The surface this binder covers, on a thioesterase from a Flavobacteriaceae bacterium, consists of a beta strand, the loop that follows it, and a neighbouring helix with the loop leading into it. Every structure and binding outcome here is a computed prediction, and nothing has been measured.

Target sequence: MVEFQNKTKLRVRYGETDQMGIVHHSEYINYLEIARIEYLRIRGMSYQELENQGYGLPVVSIDIDYKKPAKYDDELTLFTSLIETGRCKLLFETVIKNKEGDLVCRAKVTLVCVKLNLFKPTALPDFLLSLIQ

Starting binder, 68 residues: GFRHRVRLSPSMSPREAASFAAWLLRFMRRHGVSPETEREFREALREYLRALERGEEPELEFEFEVRN

A model of the two together, with the target as the first chain:
Amino acid sequence: MVEFQNKTKLRVRYGETDQMGIVHHSEYINYLEIARIEYLRIRGMSYQELENQGYGLPVVSIDIDYKKPAKYDDELTLFTSLIETGRCKLLFETVIKNKEGDLVCRAKVTLVCVKLNLFKPTALPDFLLSLIQ
Amino acid sequence: GFRHRVRLSPSMSPREAASFAAWLLRFMRRHGVSPETEREFREALREYLRALERGEEPELEFEFEVRN
Repeated sequence: MVEFQNKTKLRVRYGETDQMGIVHHSEYINYLEIARIEYLRIRGMSYQELENQGYGLPVVSIDIDYKKPAKYDDELTLFTSLIETGRCKLLFETVIKNKEGDLVCRAKVTLVCVKLNLFKPTALPDFLLSLIQ
Repeated sequence: GFRHRVRLSPSMSPREAASFAAWLLRFMRRHGVSPETEREFREALREYLRALERGEEPELEFEFEVRN
């Protein structure tokens, strides 16, 4: 598990928060996207390159457990692991912590591999599997 | 579209929870969640917030479909 764990840092911007300075829900979806894109990029597979090969990884499920609010100007660390690889599916887990080490949220994101020209589920291609296993 | 499951723990204050939920409701409307599903969430949220105000430790878990 340690070998697959990624860290990505970001700072909460004013536009991501409500008038109380609390990050609104939709921004967590964006943070989770950043996390899994960077996970793949550092392993040699940008999302654009995957698309160039004719494949996509649309999301089919997001489970989010909100523990503590993130706030304007927080520095967040996104800890991401690929915790399950199925025939057609990838399951990512992302834990978000603030600079104090508080657990802000924990999320699981399920992606399905599709052929872009048909938008039909397909087995994860070998060139992708070789980079994440 | 995708399934979205959200869980709120009791570590939020009632004010923080209400503010976060208002944005979640906005997200639901923007992504085509049905009025019936939104109403179900509002009822669950109201019960969750009441329990927080009473000093209880409620959890709220809700699942809906997001339209892309």

The binder's first strand pairs with target V60 to Y66 through backbone hydrogen bonds. A loop then passes target K67 and P69, and the first helix lies across target D18, H24, H25 and Y66. All mutations are in the binder, and each mutant is built on and compared with the parent sequence, meaning the best design so far.

## Mutant 1: E16M

Binder E16, in the first helix, rests against target I22 and P69 and forms a salt bridge with K71. In the E16M variant, the binder's predicted hold on the target is weaker. Methionine still touches I22 and P69, but the salt bridge is gone and binder M12 loses contact with P69. Nonpolar contact probably cannot replace the charge pair.

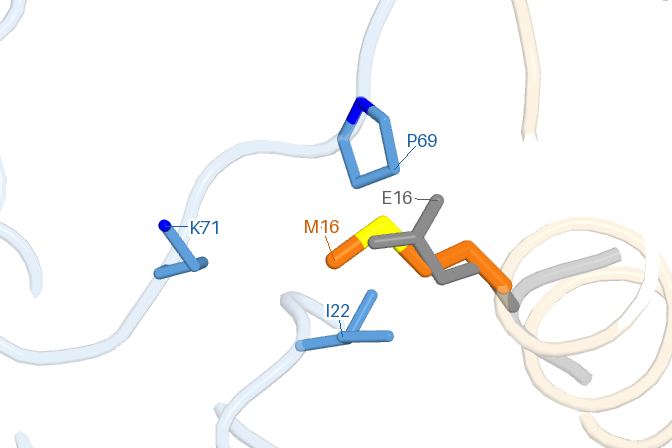
E16M beside target I22, P69 and K71, with the old side chain gray, the new one orange and target residues blue. Each close-up shows one of several predicted models, with close polar atoms joined by dashes; the text goes by what most predictions agree on, which may be fewer bonds.

## Mutant 2: R5Y

Binder R5, on the first strand, makes backbone hydrogen bonds with target I62 and I64 and a salt bridge with D63. I'd call R5Y neutral for predicted binding, and the parent sequence stays. Tyrosine keeps the backbone bonds and lies against D63. Binder R7 picks up a salt bridge to D63, which may offset the one lost.

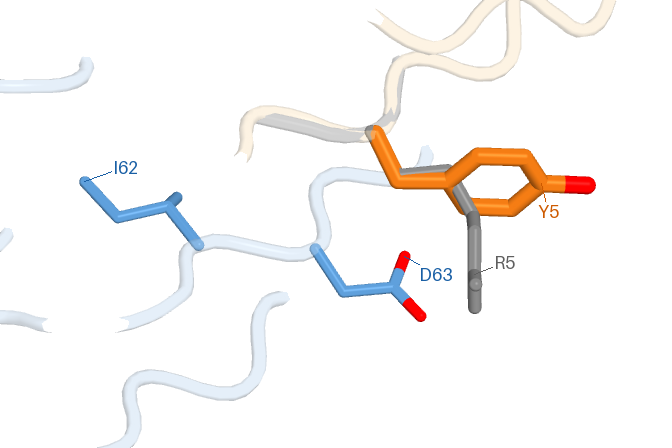
R5Y beside target I62 and D63.

## Mutant 3: H4Q+R5Y

Binder H4, also on the strand, hydrogen-bonds to target H25 and the I62 backbone while nestling among H25, I62 and I64. R5 pairs with target D63. Following H4Q+R5Y, predicted binding is reduced. The complex is too uncertain to show new contacts. Since R5Y alone is neutral, suspicion falls on glutamine at position 4, at least in this combination.

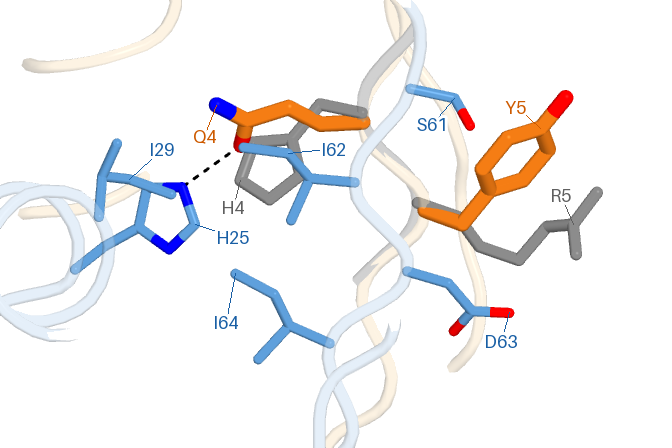
H4Q+R5Y among target H25, I29, S61, I62, D63 and I64.

## Mutant 4: H4F+E16D

Binder H4 bonds to target H25, and E16 reaches target K71. In the H4F+E16D variant, the modelled hold on the target is much weaker, with no dependable placement of the binder. Phenylalanine cannot make the hydrogen bond, and the shorter aspartate may fall short of K71. Either or both could be responsible.

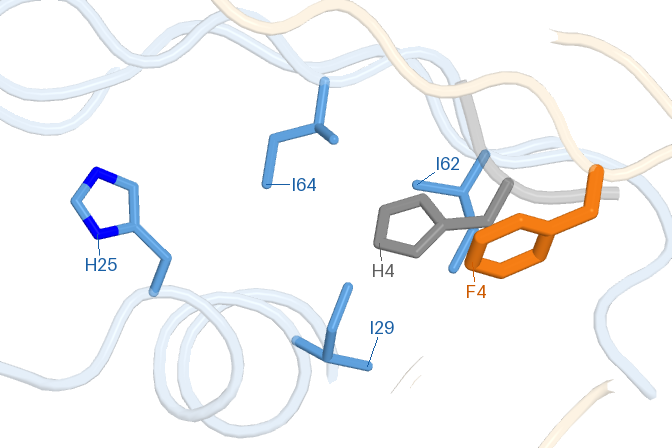
H4F among target H25, I29, I62 and I64.

## Mutant 5: E16F

Binder E16 lies along target I22 and P69 with its acidic tip at K71. I'd call E16F a heavy loser for predicted binding. The binder's position becomes uncertain. Like methionine, phenylalanine gives up the charge, and its rigid ring may also be harder to accommodate.

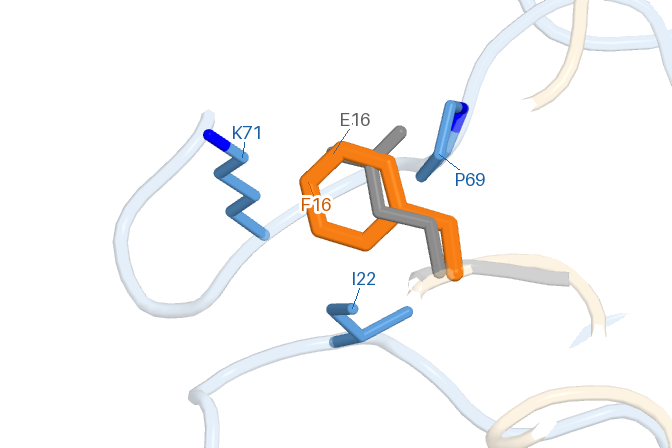
E16F beside target I22, P69 and K71.

## Mutant 6: R5E

Binder R5 offers a positive charge to target D63. Following R5E, predicted binding is sharply reduced, and the model yields no trustworthy contacts. The neutral R5Y result suggests the salt bridge itself is dispensable. Placing one acid beside another may be more than this particular parent sequence tolerates.

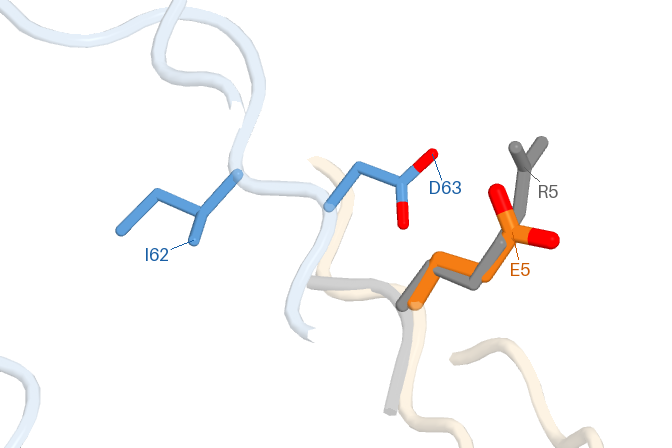
R5E beside target I62 and D63.

## Mutant 7: E16P

Binder E16 links the first helix to target I22, P69 and K71. In the E16P variant, the binder's computed hold is far weaker, and no arrangement of the complex is convincing. Proline cannot pair with K71 and, lacking a backbone NH, may also distort the helix.

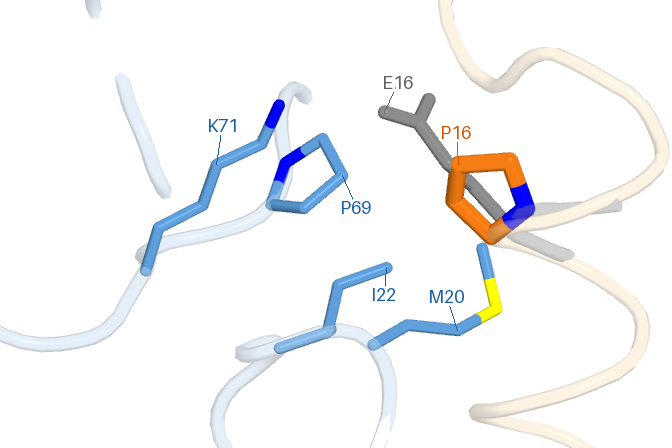
E16P, laid onto the parent's pose, with target M20, I22, P69 and K71.

## Mutant 8: F20L+L24I

These binder positions lie a helical turn apart, with F20 against target H25, Y28 and Y66, and L24 against H25. I'd call F20L+L24I a winner for predicted binding, and it becomes the parent sequence.

L20 keeps H25 and Y66 but leaves Y28, and I24 still meets H25. Binder W23 gains a hydrogen bond to target D18, while binder V6 loses touch with Y66. Less bulk may let the helix settle more comfortably, though neither mutation can be credited separately.

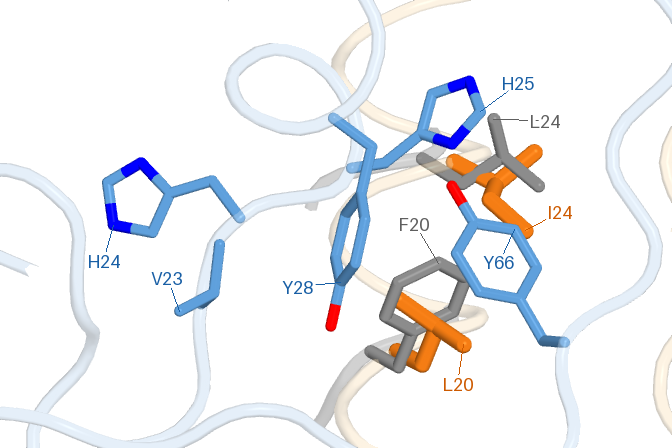
F20L+L24I among target V23, H24, H25, Y28 and Y66.

## Mutant 9: R5V+R15W

In the new parent, binder R5 still pairs with target D63, and R15, in the first helix, touches target M20. Following R5V+R15W, predicted binding falls steeply, and the binder cannot be placed reliably. Valine generally suits a strand but drops the charge, while tryptophan adds bulk near M20. The cost cannot be assigned to either one.

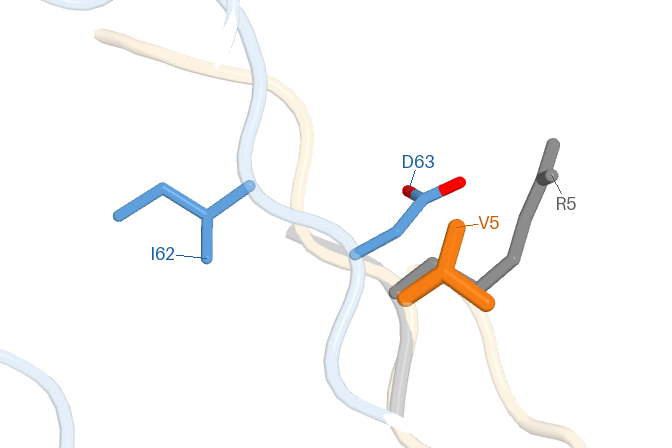
R5V beside target I62 and D63.

## Mutant 10: R5S+W23N

Binder R5 has its salt bridge to target D63, while W23 covers target D18 and H24 and hydrogen-bonds to D18. In the R5S+W23N variant, the expected hold on the target is weaker. S5 keeps the strand pairing without the salt bridge. N23 hydrogen-bonds to D18 and H24 but covers only H24. The new bond apparently does not make up for what is lost, and it is unclear which mutation hurts.

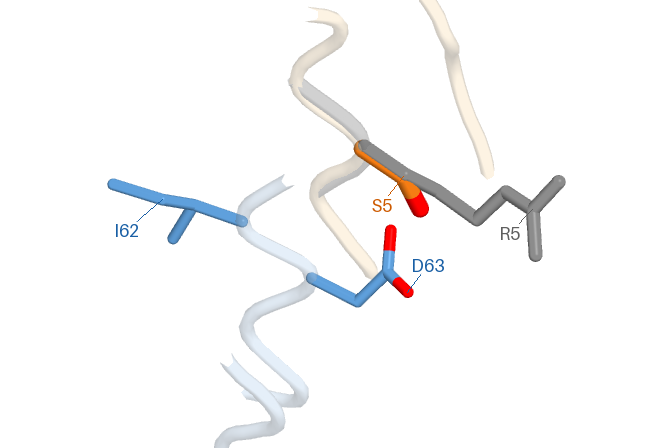
R5S beside target I62 and D63.

## Mutant 11: R3M

Binder R3 pairs with the backbone of target V60 and I62. In this parent its side chain also hydrogen-bonds to S61 and forms a salt bridge with D63. I'd call R3M a big loser for predicted binding. The model no longer settles on a pose. Methionine has similar reach but neither the charge nor the hydrogen-bond donors, so it probably suits this polar face of the strand poorly.

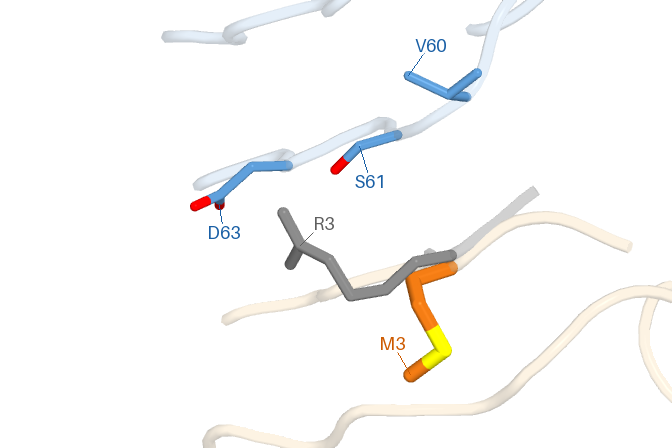
R3M beside target V60, S61 and D63.

## Mutant 12: H4E

Binder H4 sits among target H25, I62 and I64, bonding to H25 and the I62 backbone. Following H4E, predicted binding is enhanced, and the mutation joins F20L+L24I in the parent sequence.

E4 retains only the hydrogen bond to H25, so the gain does not come from broader contact. A carboxylate may be a better partner for that histidine, especially if the ring carries some positive charge. That would also fit the poorer result of the mutant with glutamine, similar in shape but uncharged.

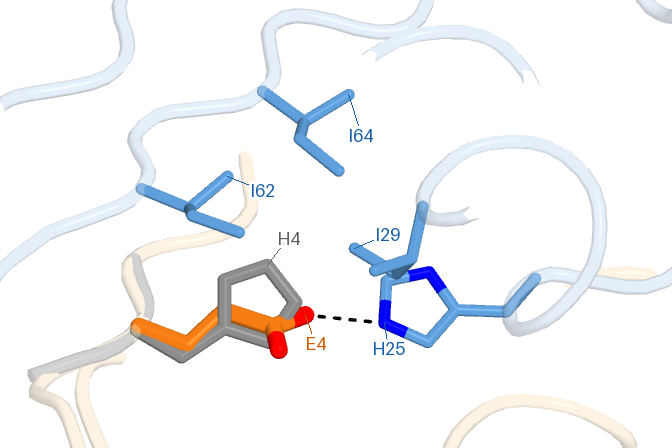
H4E among target H25, I29, I62 and I64.

## Mutant 13: R3Q+E16R

Binder R3 now shows only its backbone bonds to target V60 and I62, while E16 touches P69 and pairs with K71. In the R3Q+E16R variant, the predicted hold is much weaker, leaving no reliable contacts to inspect. Arginine at 16 would face a like charge in K71, but losing R3 has also been costly before, so both may contribute.

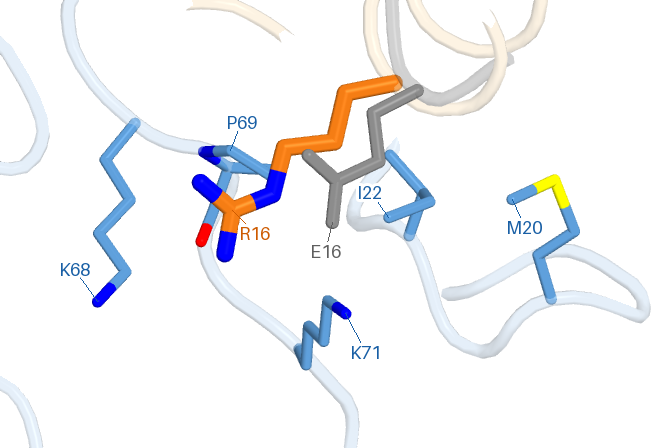
E16R, laid onto the parent's pose, with target M20, I22, K68, P69 and K71.

## Mutant 14: L20Y

Binder L20 now leans on target Y66 alone. I'd call L20Y a major loser for predicted binding. Tyrosine keeps Y66 and reaches Y28, as the original phenylalanine did, and binder M12 also meets Y66. The added contacts do not explain the drop. The larger ring may crowd the helix, or its hydroxyl may be buried without a partner.

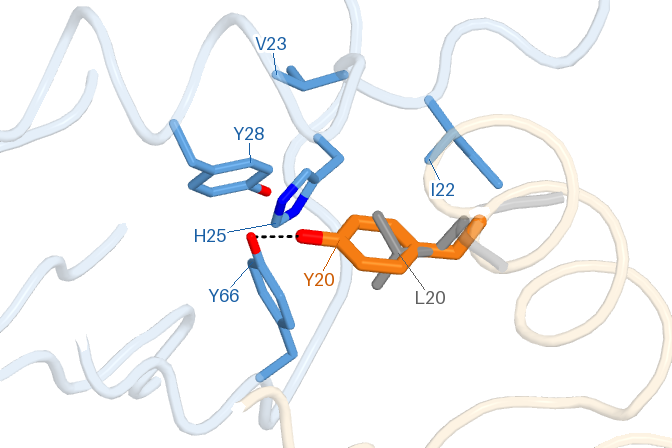
L20Y among target I22, V23, H25, Y28 and Y66.

## Mutant 15: E4R+S19H

Binder E4 hydrogen-bonds to target H25, and S19, in the helix, to target D18. Following E4R+S19H, computed binding is greatly reduced, and the binder's placement is doubtful. Arginine reverses the charge beside H25, and histidine puts a ring where a small hydroxyl served. Either could disrupt the fit.

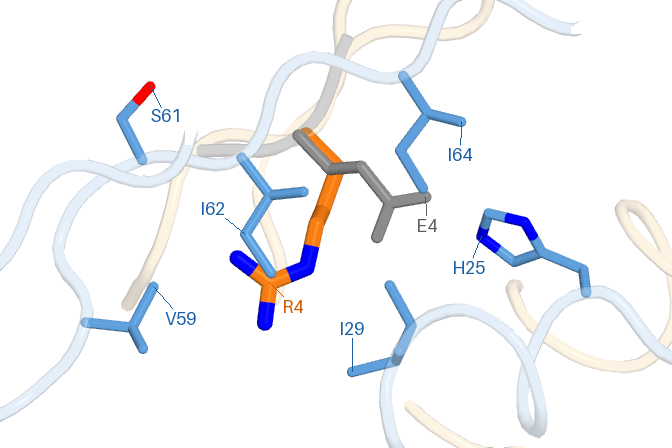
E4R, laid onto the parent's pose, with target H25, I29, V59, S61, I62 and I64.

## Mutant 16: W23S

Binder W23 spreads over target D18 and H24, with a hydrogen bond to D18. In the W23S variant, the binder's predicted hold on the target is far stronger, and the mutation is carried into the parent sequence.

S23 gives up D18, still touches H24, and hydrogen-bonds to the backbone of target H25. Binder R26 gains a hydrogen bond to target H24. Removing the large ring probably lets the helix approach more closely. Asparagine, tried only alongside R5S, did not make that backbone bond.

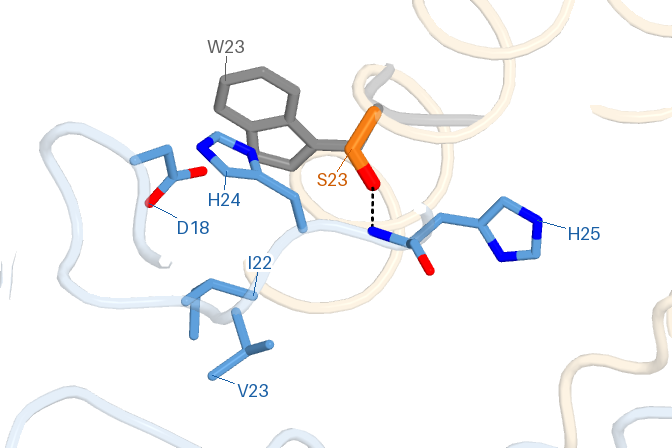
W23S among target D18, I22, V23, H24 and H25.

## Mutant 17: R5E+F27Y

Binder R5 keeps its backbone bonds and touches target D63, now without a salt bridge. F27 lies on target H25, S26 and I29. Following R5E+F27Y, predicted binding is essentially unaltered, so the parent sequence stays.

Y27 keeps the same neighbours, and E5 preserves the strand pairing despite its like charge near D63. R5E alone was very costly in the starting design. Here there is no salt bridge to lose, and the improved interface may absorb the repulsion, although compensation by F27Y cannot be excluded.

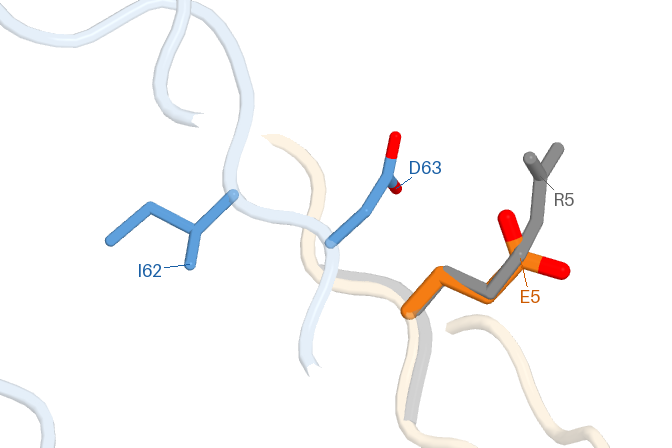
R5E beside target I62 and D63.

## The resulting design

The best design is mutant 16, which carries H4E+F20L+W23S+L24I. Its modelled interface is confident, and it is predicted to bind far better than the start.

Final binder: GFRERVRLSPSMSPREAASLAASILRFMRRHGVSPETEREFREALREYLRALERGEEPELEFEFEVRN

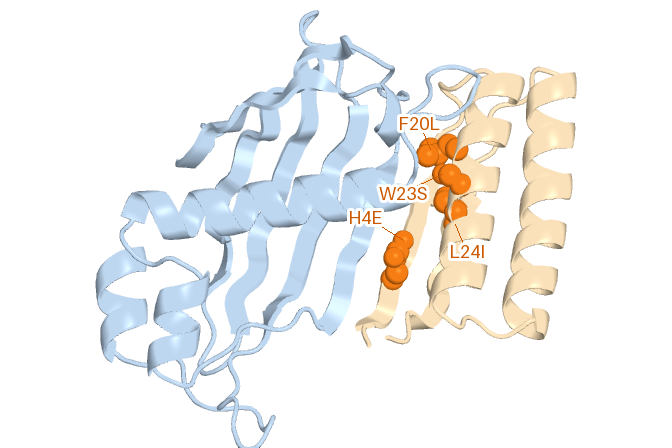
The whole final complex, with the target pale blue, the binder pale orange and side chains that differ from the start as orange spheres.

## What this target wants

The predictions favor a binder strand that pairs with the backbone of target V60, I62, I64 and Y66, with an acid at binder position 4 facing target H25. Arginine is worth keeping at position 3, although its side-chain contacts vary between models. Position 5 accepts tyrosine, but an acid there, beside target D63, is a risk that appears to depend on the rest of the design.

Along the helix, they favor glutamate at 16 for target K71, leucine at 20 against Y66 together with isoleucine at 24 against H25, and a small serine at 23 that reaches the H25 backbone. Binder S19 and R26 add hydrogen bonds to target D18 and H24. Binder F2 covers target V59, V60 and I62, and F27 covers H25, S26 and I29, though these four positions are never varied alone.

The predictions argue against nonpolar residues or proline at 16, methionine at 3, tyrosine at 20 and tryptophan at 23. On this surface, compact side chains and well-placed polar partners tend to fare better in the models than added bulk.